# A Helical Minibinder on an Acidic, Leucine-Lined Helical Surface

The target is a zinc-finger domain-containing protein from Pseudomonadota, and the sequence used here may be one domain of it. The binder is an 86-residue minibinder.

Target sequence: MKQKEFVRLLDTIFAAKGGEEMSCTDYFDSLPRYAELEASGVDAAAALPEVRHHMHQCPECEEVYLGLLALVRAEKAADRG

Starting binder sequence: MSRRQRRAPEVHSRLLRWMARRLRRLLDREPPVDRETIAAVIAFMASMVASFAALVEESDDDAARRAYRRARRDLDELLREFRRRQ

The structures and the outcomes alike are computed, not measured. Every effect on binding described below is a prediction taken from a calculated interface score, and whether any of these designs really binds is unknown.

The starting design lays its first helix along two helical stretches of the target. One stretch runs from the target's T25 to E36, the other from its E63 to D79. Three kinds of contact hold the modelled complex together.

The first is a greasy strip on helix 1. The binder's V11 packs against the target's T25, F28 and D29, and its L15 against the target's P32 and L68. The binder's W18 lies across the target's P32, E36, L68 and V72 and hydrogen-bonds to E36. Further along, the binder's M19, L23 and L26 cover the target's L68, L71, A74 and E75.

The second is a set of arginines facing target acids. The binder's R7 pairs with the target's D26 and D29, R14 with D29, R22 with E36 and E75, R25 with E75, and R29 with D79.

The third is a smaller patch from helix 2, where the binder's V41, F44 and M48 touch the target's V64, G67 and L71.

Each mutant below is compared with the template, meaning the best design so far. A mutation is carried forward only when its mutant replaces the template.

## The tryptophan of helix 1 and the loop that follows

The first mutation is W to Y at position 18, in the middle of helix 1. The mutant is inferior to the template by the score. In the template, W18 packs on the target's P32, E36, L68 and V72 and hydrogen-bonds to E36. With Y18 the modelling settles on no trustworthy arrangement, so no new contacts can be read. Tyrosine is also aromatic and polar at its tip, but it is smaller, and it probably fills this site less well. The template is unchanged.

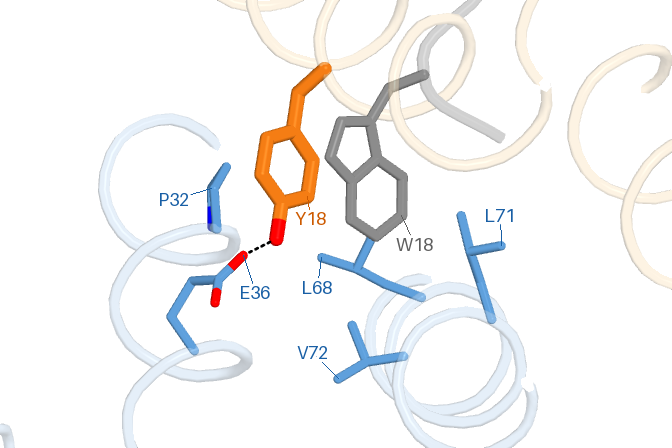
W to Y at position 18, with the old side chain in gray, the new one in orange and the target's P32, E36, L68, L71 and V72 in blue. Dashes in these pictures mark polar contacts in a single prediction; the description keeps to bonds found in a majority of the models.

The next mutation is R to M at position 29, in the loop after helix 1. By the score, this mutant too is inferior. R29 packs on the target's A78, hydrogen-bonds to that residue's backbone and forms a salt bridge with D79. M29 still packs on A78 and adds E75, but both polar contacts are gone. An uncharged side chain cannot pair with D79, which likely accounts for the loss. R29 stays.

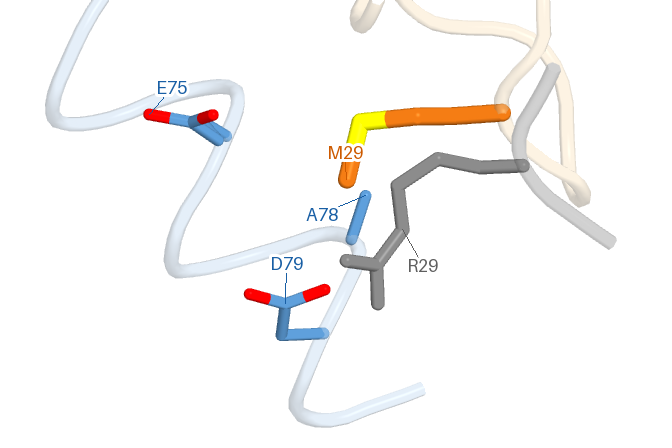
R to M at position 29, beside the target's E75, A78 and D79.

At the same position, R to Q gives another mutant that is inferior by the score. Q29 keeps its packing on the target's A78, while the hydrogen bond to the backbone there and the salt bridge with D79 disappear. Glutamine is polar but carries no charge, so polarity alone does not seem to replace what arginine offers next to an aspartate. The template again stands.

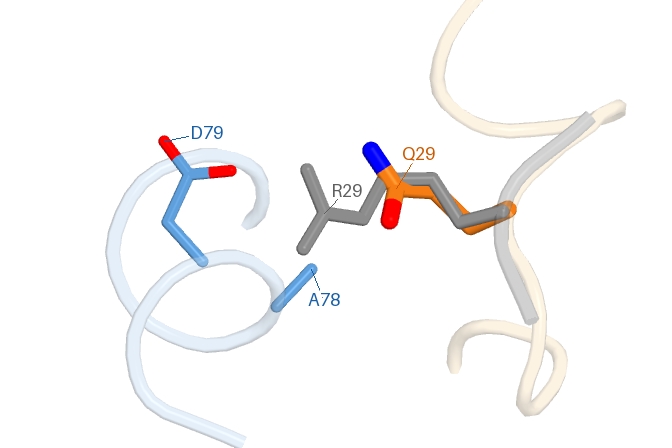
R to Q at position 29, beside the target's A78 and D79.

A little further along the loop, the mutation is V to F at position 33. The score places the mutant below the template, plainly inferior. V33 makes only a marginal contact with the target's A78, whereas F33 packs on A74, A77 and A78. More contact therefore comes with a poorer prediction, and the contacts do not explain why. V33 is kept.

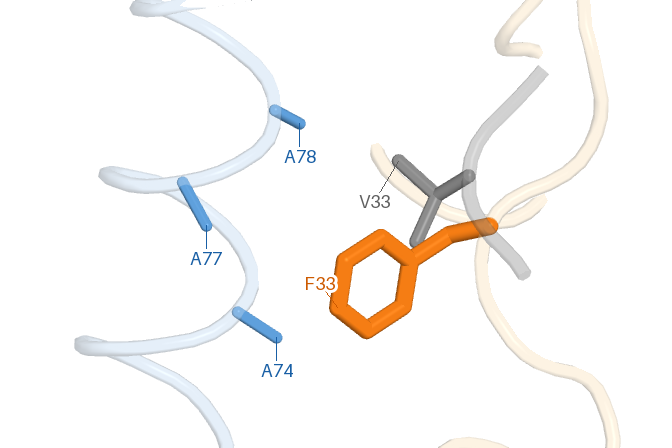
V to F at position 33, beside the target's A74, A77 and A78.

## Along helix 1 and out to helix 3

R to M at position 14, on helix 1, produces a mutant that is inferior by the score. R14 forms a salt bridge with the target's D29; M14 merely packs against it. Two neighbors lose contacts as well: the binder's L15 no longer packs on the target's L68, nor W18 on E36. Loss of the charge pairing is a likely contributor, though the changes at L15 and W18 may matter too. R14 remains in the template.

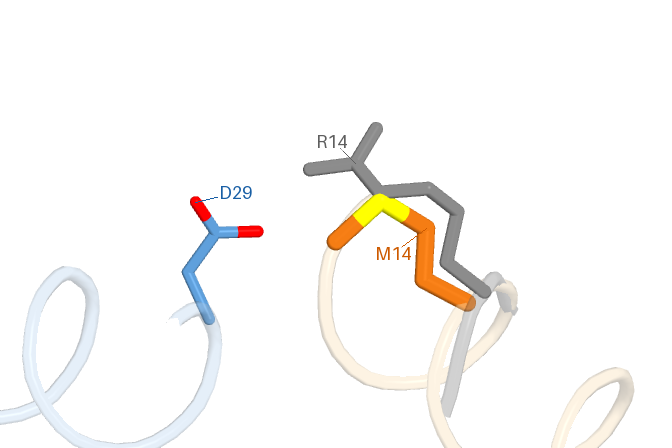
R to M at position 14, with the old binder laid onto the new pose beside the target's D29.

Next comes V to F at position 11, near the start of helix 1. Here the mutant is far inferior by the score. V11 packs on the target's T25, F28 and D29, but with F11 the predicted complex is too uncertain to interpret. Phenylalanine is much larger than valine, and the space between these residues may be too tight for it. V11 is retained.

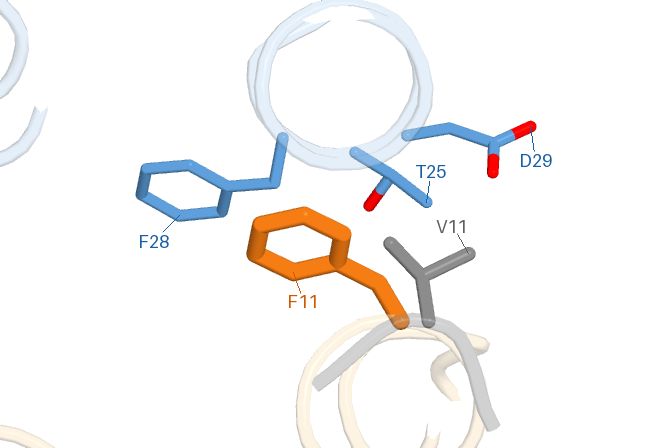
V to F at position 11, with the mutant laid onto the template's pose beside the target's T25, F28 and D29.

The mutation A to H at position 67 lies on helix 3, away from the interface. This mutant is superior by the score and becomes the new template. Neither A67 nor H67 has a lasting contact with the target, so the contacts offer no explanation. An indirect effect through the binder itself is possible, but nothing here demonstrates it. H67 is present in every mutant from here on.

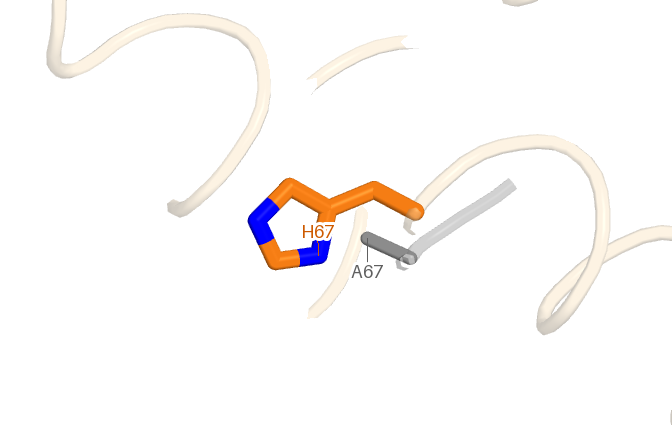
A to H at position 67 on helix 3, where no target residue is close enough to be drawn.

With H67 in place, the mutation R to Y at position 25 returns to helix 1. The mutant is inferior to this template by the score. R25 forms a salt bridge with the target's E75. Y25 packs on E75 and gains a hydrogen bond to D79, yet it has no positive charge to set against either acid. That missing charge is the likeliest reason the new contacts do not compensate. R25 stays.

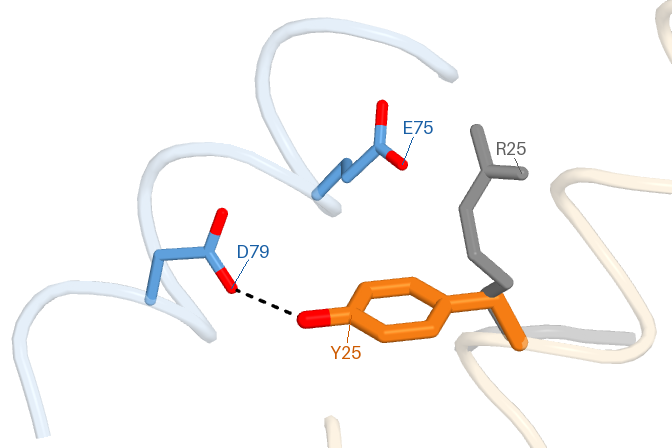
R to Y at position 25, with the old binder laid onto the new pose beside the target's E75 and D79.

## The loop again, and the N-terminal end

R to K at position 29 revisits the loop after helix 1. The mutant is about level with the template by the score, neither clearly superior nor clearly inferior. K29 packs on the target's A78 and keeps the salt bridge with D79, losing only the hydrogen bond to the backbone of A78. Retaining the positive charge probably matters more here than that one hydrogen bond. Since the mutant offers no gain, R29 is kept.

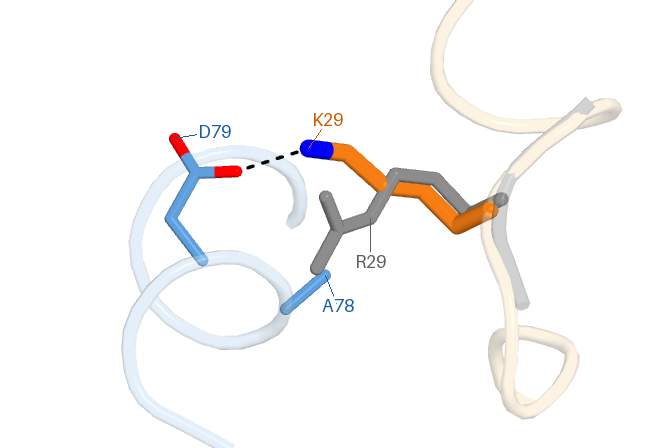
R to K at position 29, beside the target's A78 and D79.

At the other end of helix 1, in the loop leading into it, the mutation is R to P at position 7. This mutant also comes out about even by the score. R7 packs on the target's T25 and forms salt bridges with D26 and D29. P7 gives these up and packs on C24 and F28 instead, while the backbone of the binder's neighboring A8 gains a hydrogen bond to T25. The new contacts may roughly offset the lost charge pairing. The template keeps R7.

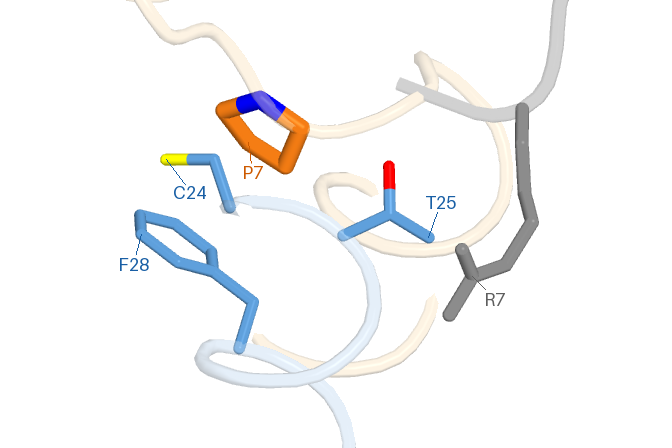
R to P at position 7, with the old binder laid onto the new pose beside the target's C24, T25 and F28.

## The inner face of helix 1

W to F at position 18 comes back to the central tryptophan, and the mutant is far inferior by the score. In the current template W18 packs on the target's P32, E36, L68 and V72. With F18, no dependable placement of the binder emerges. Phenylalanine is aromatic but smaller than tryptophan, as tyrosine is, so an aromatic ring alone seems insufficient here. W18 stays.

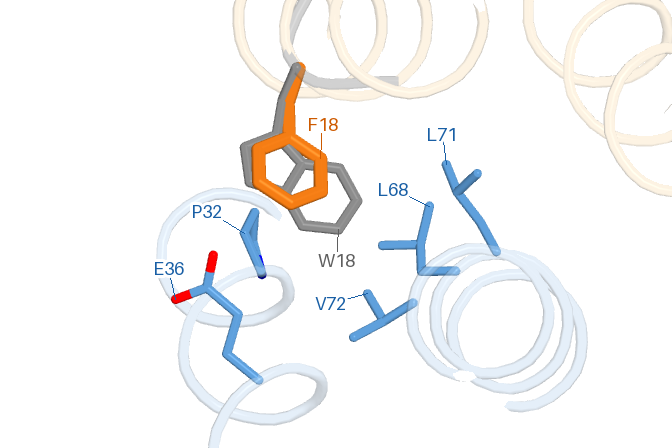
W to F at position 18, with the mutant laid onto the template's pose beside the target's P32, E36, L68, L71 and V72.

One turn earlier on the helix, the mutation is L to I at position 15. By the score the mutant is far inferior. L15 packs on the target's P32 and L68, and with I15 the predicted pose can no longer be trusted. The two side chains are equally greasy and contain the same number of atoms, so shape is the probable difference: isoleucine branches closer to the backbone. L15 is kept.

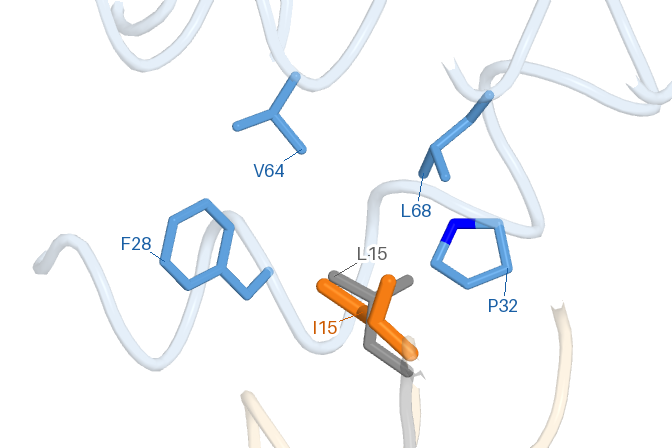
L to I at position 15, with the mutant laid onto the template's pose beside the target's F28, P32, V64 and L68.

V to L at position 11 is a gentler enlargement than phenylalanine, yet this mutant is also far inferior by the score. V11 packs on the target's T25, F28 and D29; the model with L11 gives no reliable view of what replaces those contacts. Leucine is only slightly longer than valine, which suggests that the site has little room to spare. V11 remains.

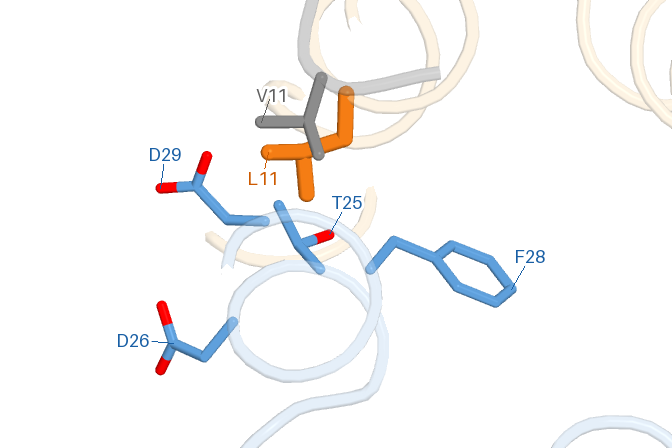
V to L at position 11, with the mutant laid onto the template's pose beside the target's T25, D26, F28 and D29.

Close by, at the beginning of helix 1, the mutation is A to R at position 8. The score makes this mutant far inferior. A8 only grazes the target's T25, and R8 leaves the modelled complex without a convincing arrangement. Arginine is far bulkier than alanine, and that bulk is a plausible problem close to the target, despite the acids nearby. A8 is retained.

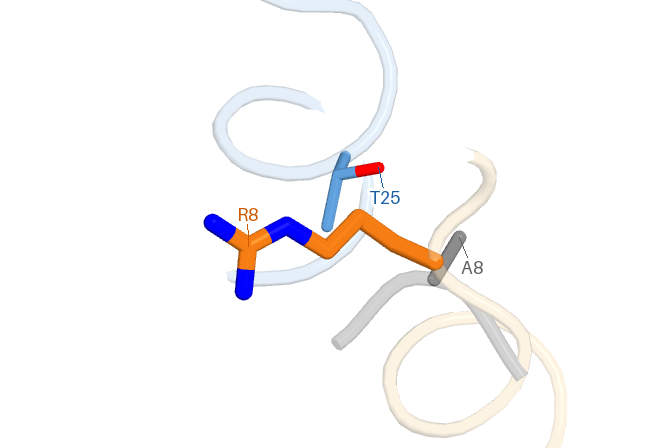
A to R at position 8, with the mutant laid onto the template's pose beside the target's T25.

R to M at position 22 tests the arginine that reaches two acids. The mutant is far inferior by the score. R22 forms salt bridges with the target's E36 and E75 and packs on L71 and E75, while M22 yields no pose firm enough to read. Methionine can supply greasy contact but no charge, so the loss of both pairings is the likely cause. R22 stays in the template.

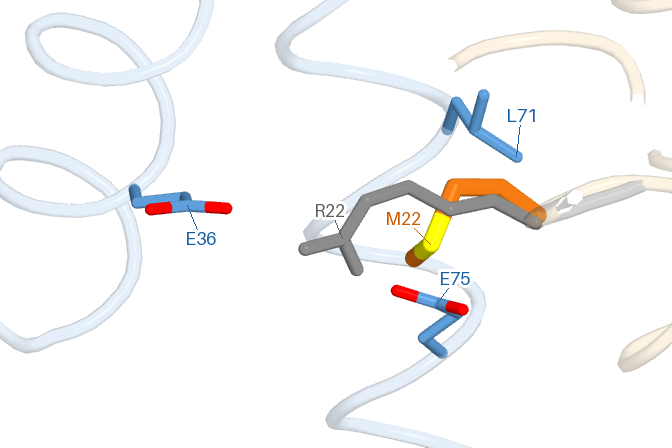
R to M at position 22, with the mutant laid onto the template's pose beside the target's E36, L71 and E75.

V to Q at position 11 replaces the same valine with a polar side chain, and again the mutant is far inferior by the score. Q11 still packs on the target's T25 but loses F28 and D29. The binder's R7 also loses its packing on T25 and its salt bridges with D26 and D29. Glutamine is both longer and more polar than valine, and either property could be at fault. V11 is kept.

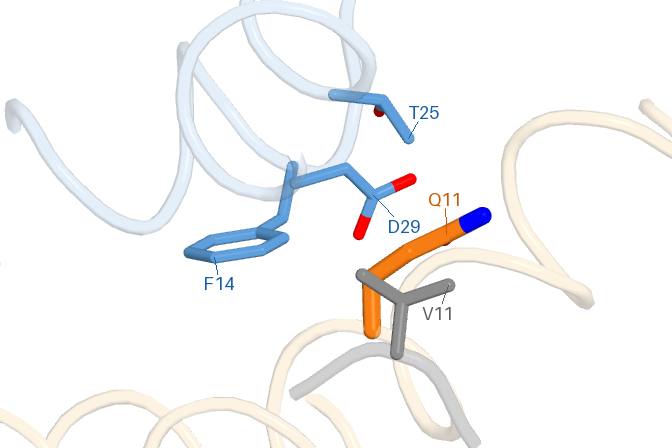
V to Q at position 11, with the old binder laid onto the new pose beside the target's F14, T25 and D29.

## The N-terminal tail and helix 2

R to Y at position 4 is a mutation in the flexible-looking stretch before helix 1. The mutant is inferior by the score. Neither R4 nor Y4 holds a steady contact with the target, so the interface gives no reason for the drop. The template keeps R4.

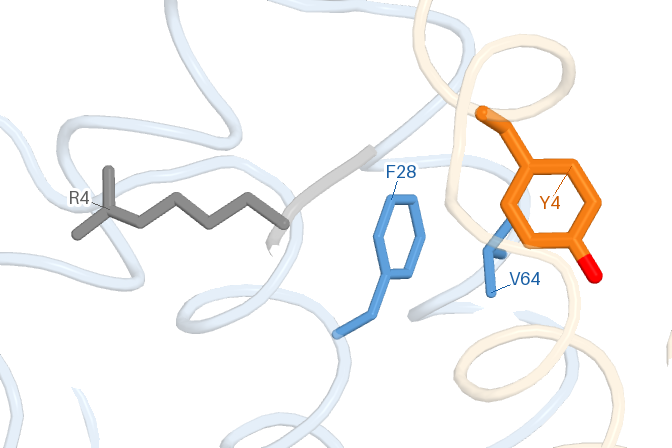
R to Y at position 4, with the old binder laid onto the new pose beside the target's F28 and V64.

On helix 2, the mutation is V to L at position 41. This mutant is superior by the score and replaces the template. V41 packs on the target's L71; L41 keeps that contact and adds A70. The slightly longer greasy side chain probably covers a little more of this greasy patch. L41 joins H67 in the design.

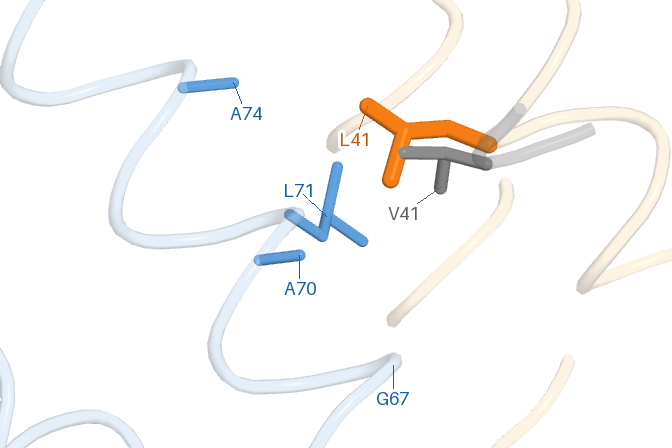
V to L at position 41, beside the target's G67, A70, L71 and A74.

## The resulting design

The best design overall carries two mutations, A to H at position 67 and V to L at position 41. It is far superior to the starting design by the score, and its modelled interface is a confident one.

Final binder sequence: MSRRQRRAPEVHSRLLRWMARRLRRLLDREPPVDRETIAALIAFMASMVASFAALVEESDDDAARRHYRRARRDLDELLREFRRRQ

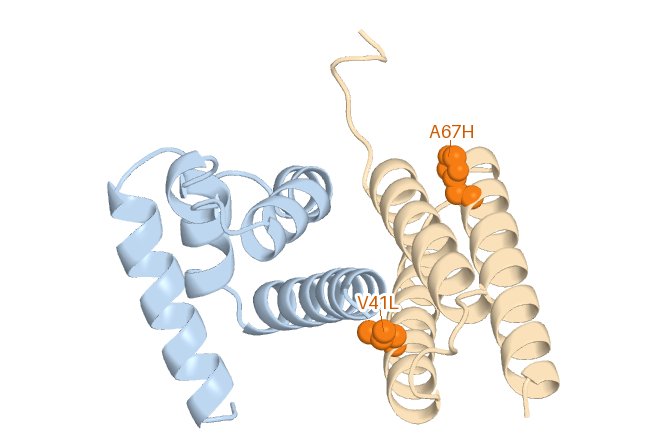
The whole final complex, with the target in pale blue, the binder in pale orange and the side chains that differ from the start shown as orange spheres.

## What this target wants from a binder

The predictions favor a binder whose first helix carries most of the interface. Its inner face needs greasy side chains of quite specific size and shape. Position 11 favors valine: F, L and Q are all far inferior. Position 15 favors leucine over isoleucine, against the target's P32 and L68. Position 18 favors tryptophan, since neither smaller aromatic tested there holds up.

Around that strip, the target's acids call for positive charge. Arginine is favored at position 22, facing E36 and E75, at position 25, facing E75, and at position 14, facing D29, though at 14 neighboring contacts change as well. At position 29, near D79, lysine does about as well as arginine, while the uncharged M and Q do not. Position 7 is more tolerant: proline there scores about the same as arginine, despite losing the salt bridges.

Helix 2 offers room for a modest gain in greasy contact, as leucine at position 41 shows against the target's A70 and L71. More contact is not a reliable guide by itself, however: phenylalanine at position 33 touches more of the target and is still inferior.

The predictions also advise against bulk at position 8, where arginine is far inferior to alanine. Positions 4 and 67 influence the score without steady contact with the target. There, arginine and histidine are favored over the alternatives tried, for reasons the modelled interface does not reveal.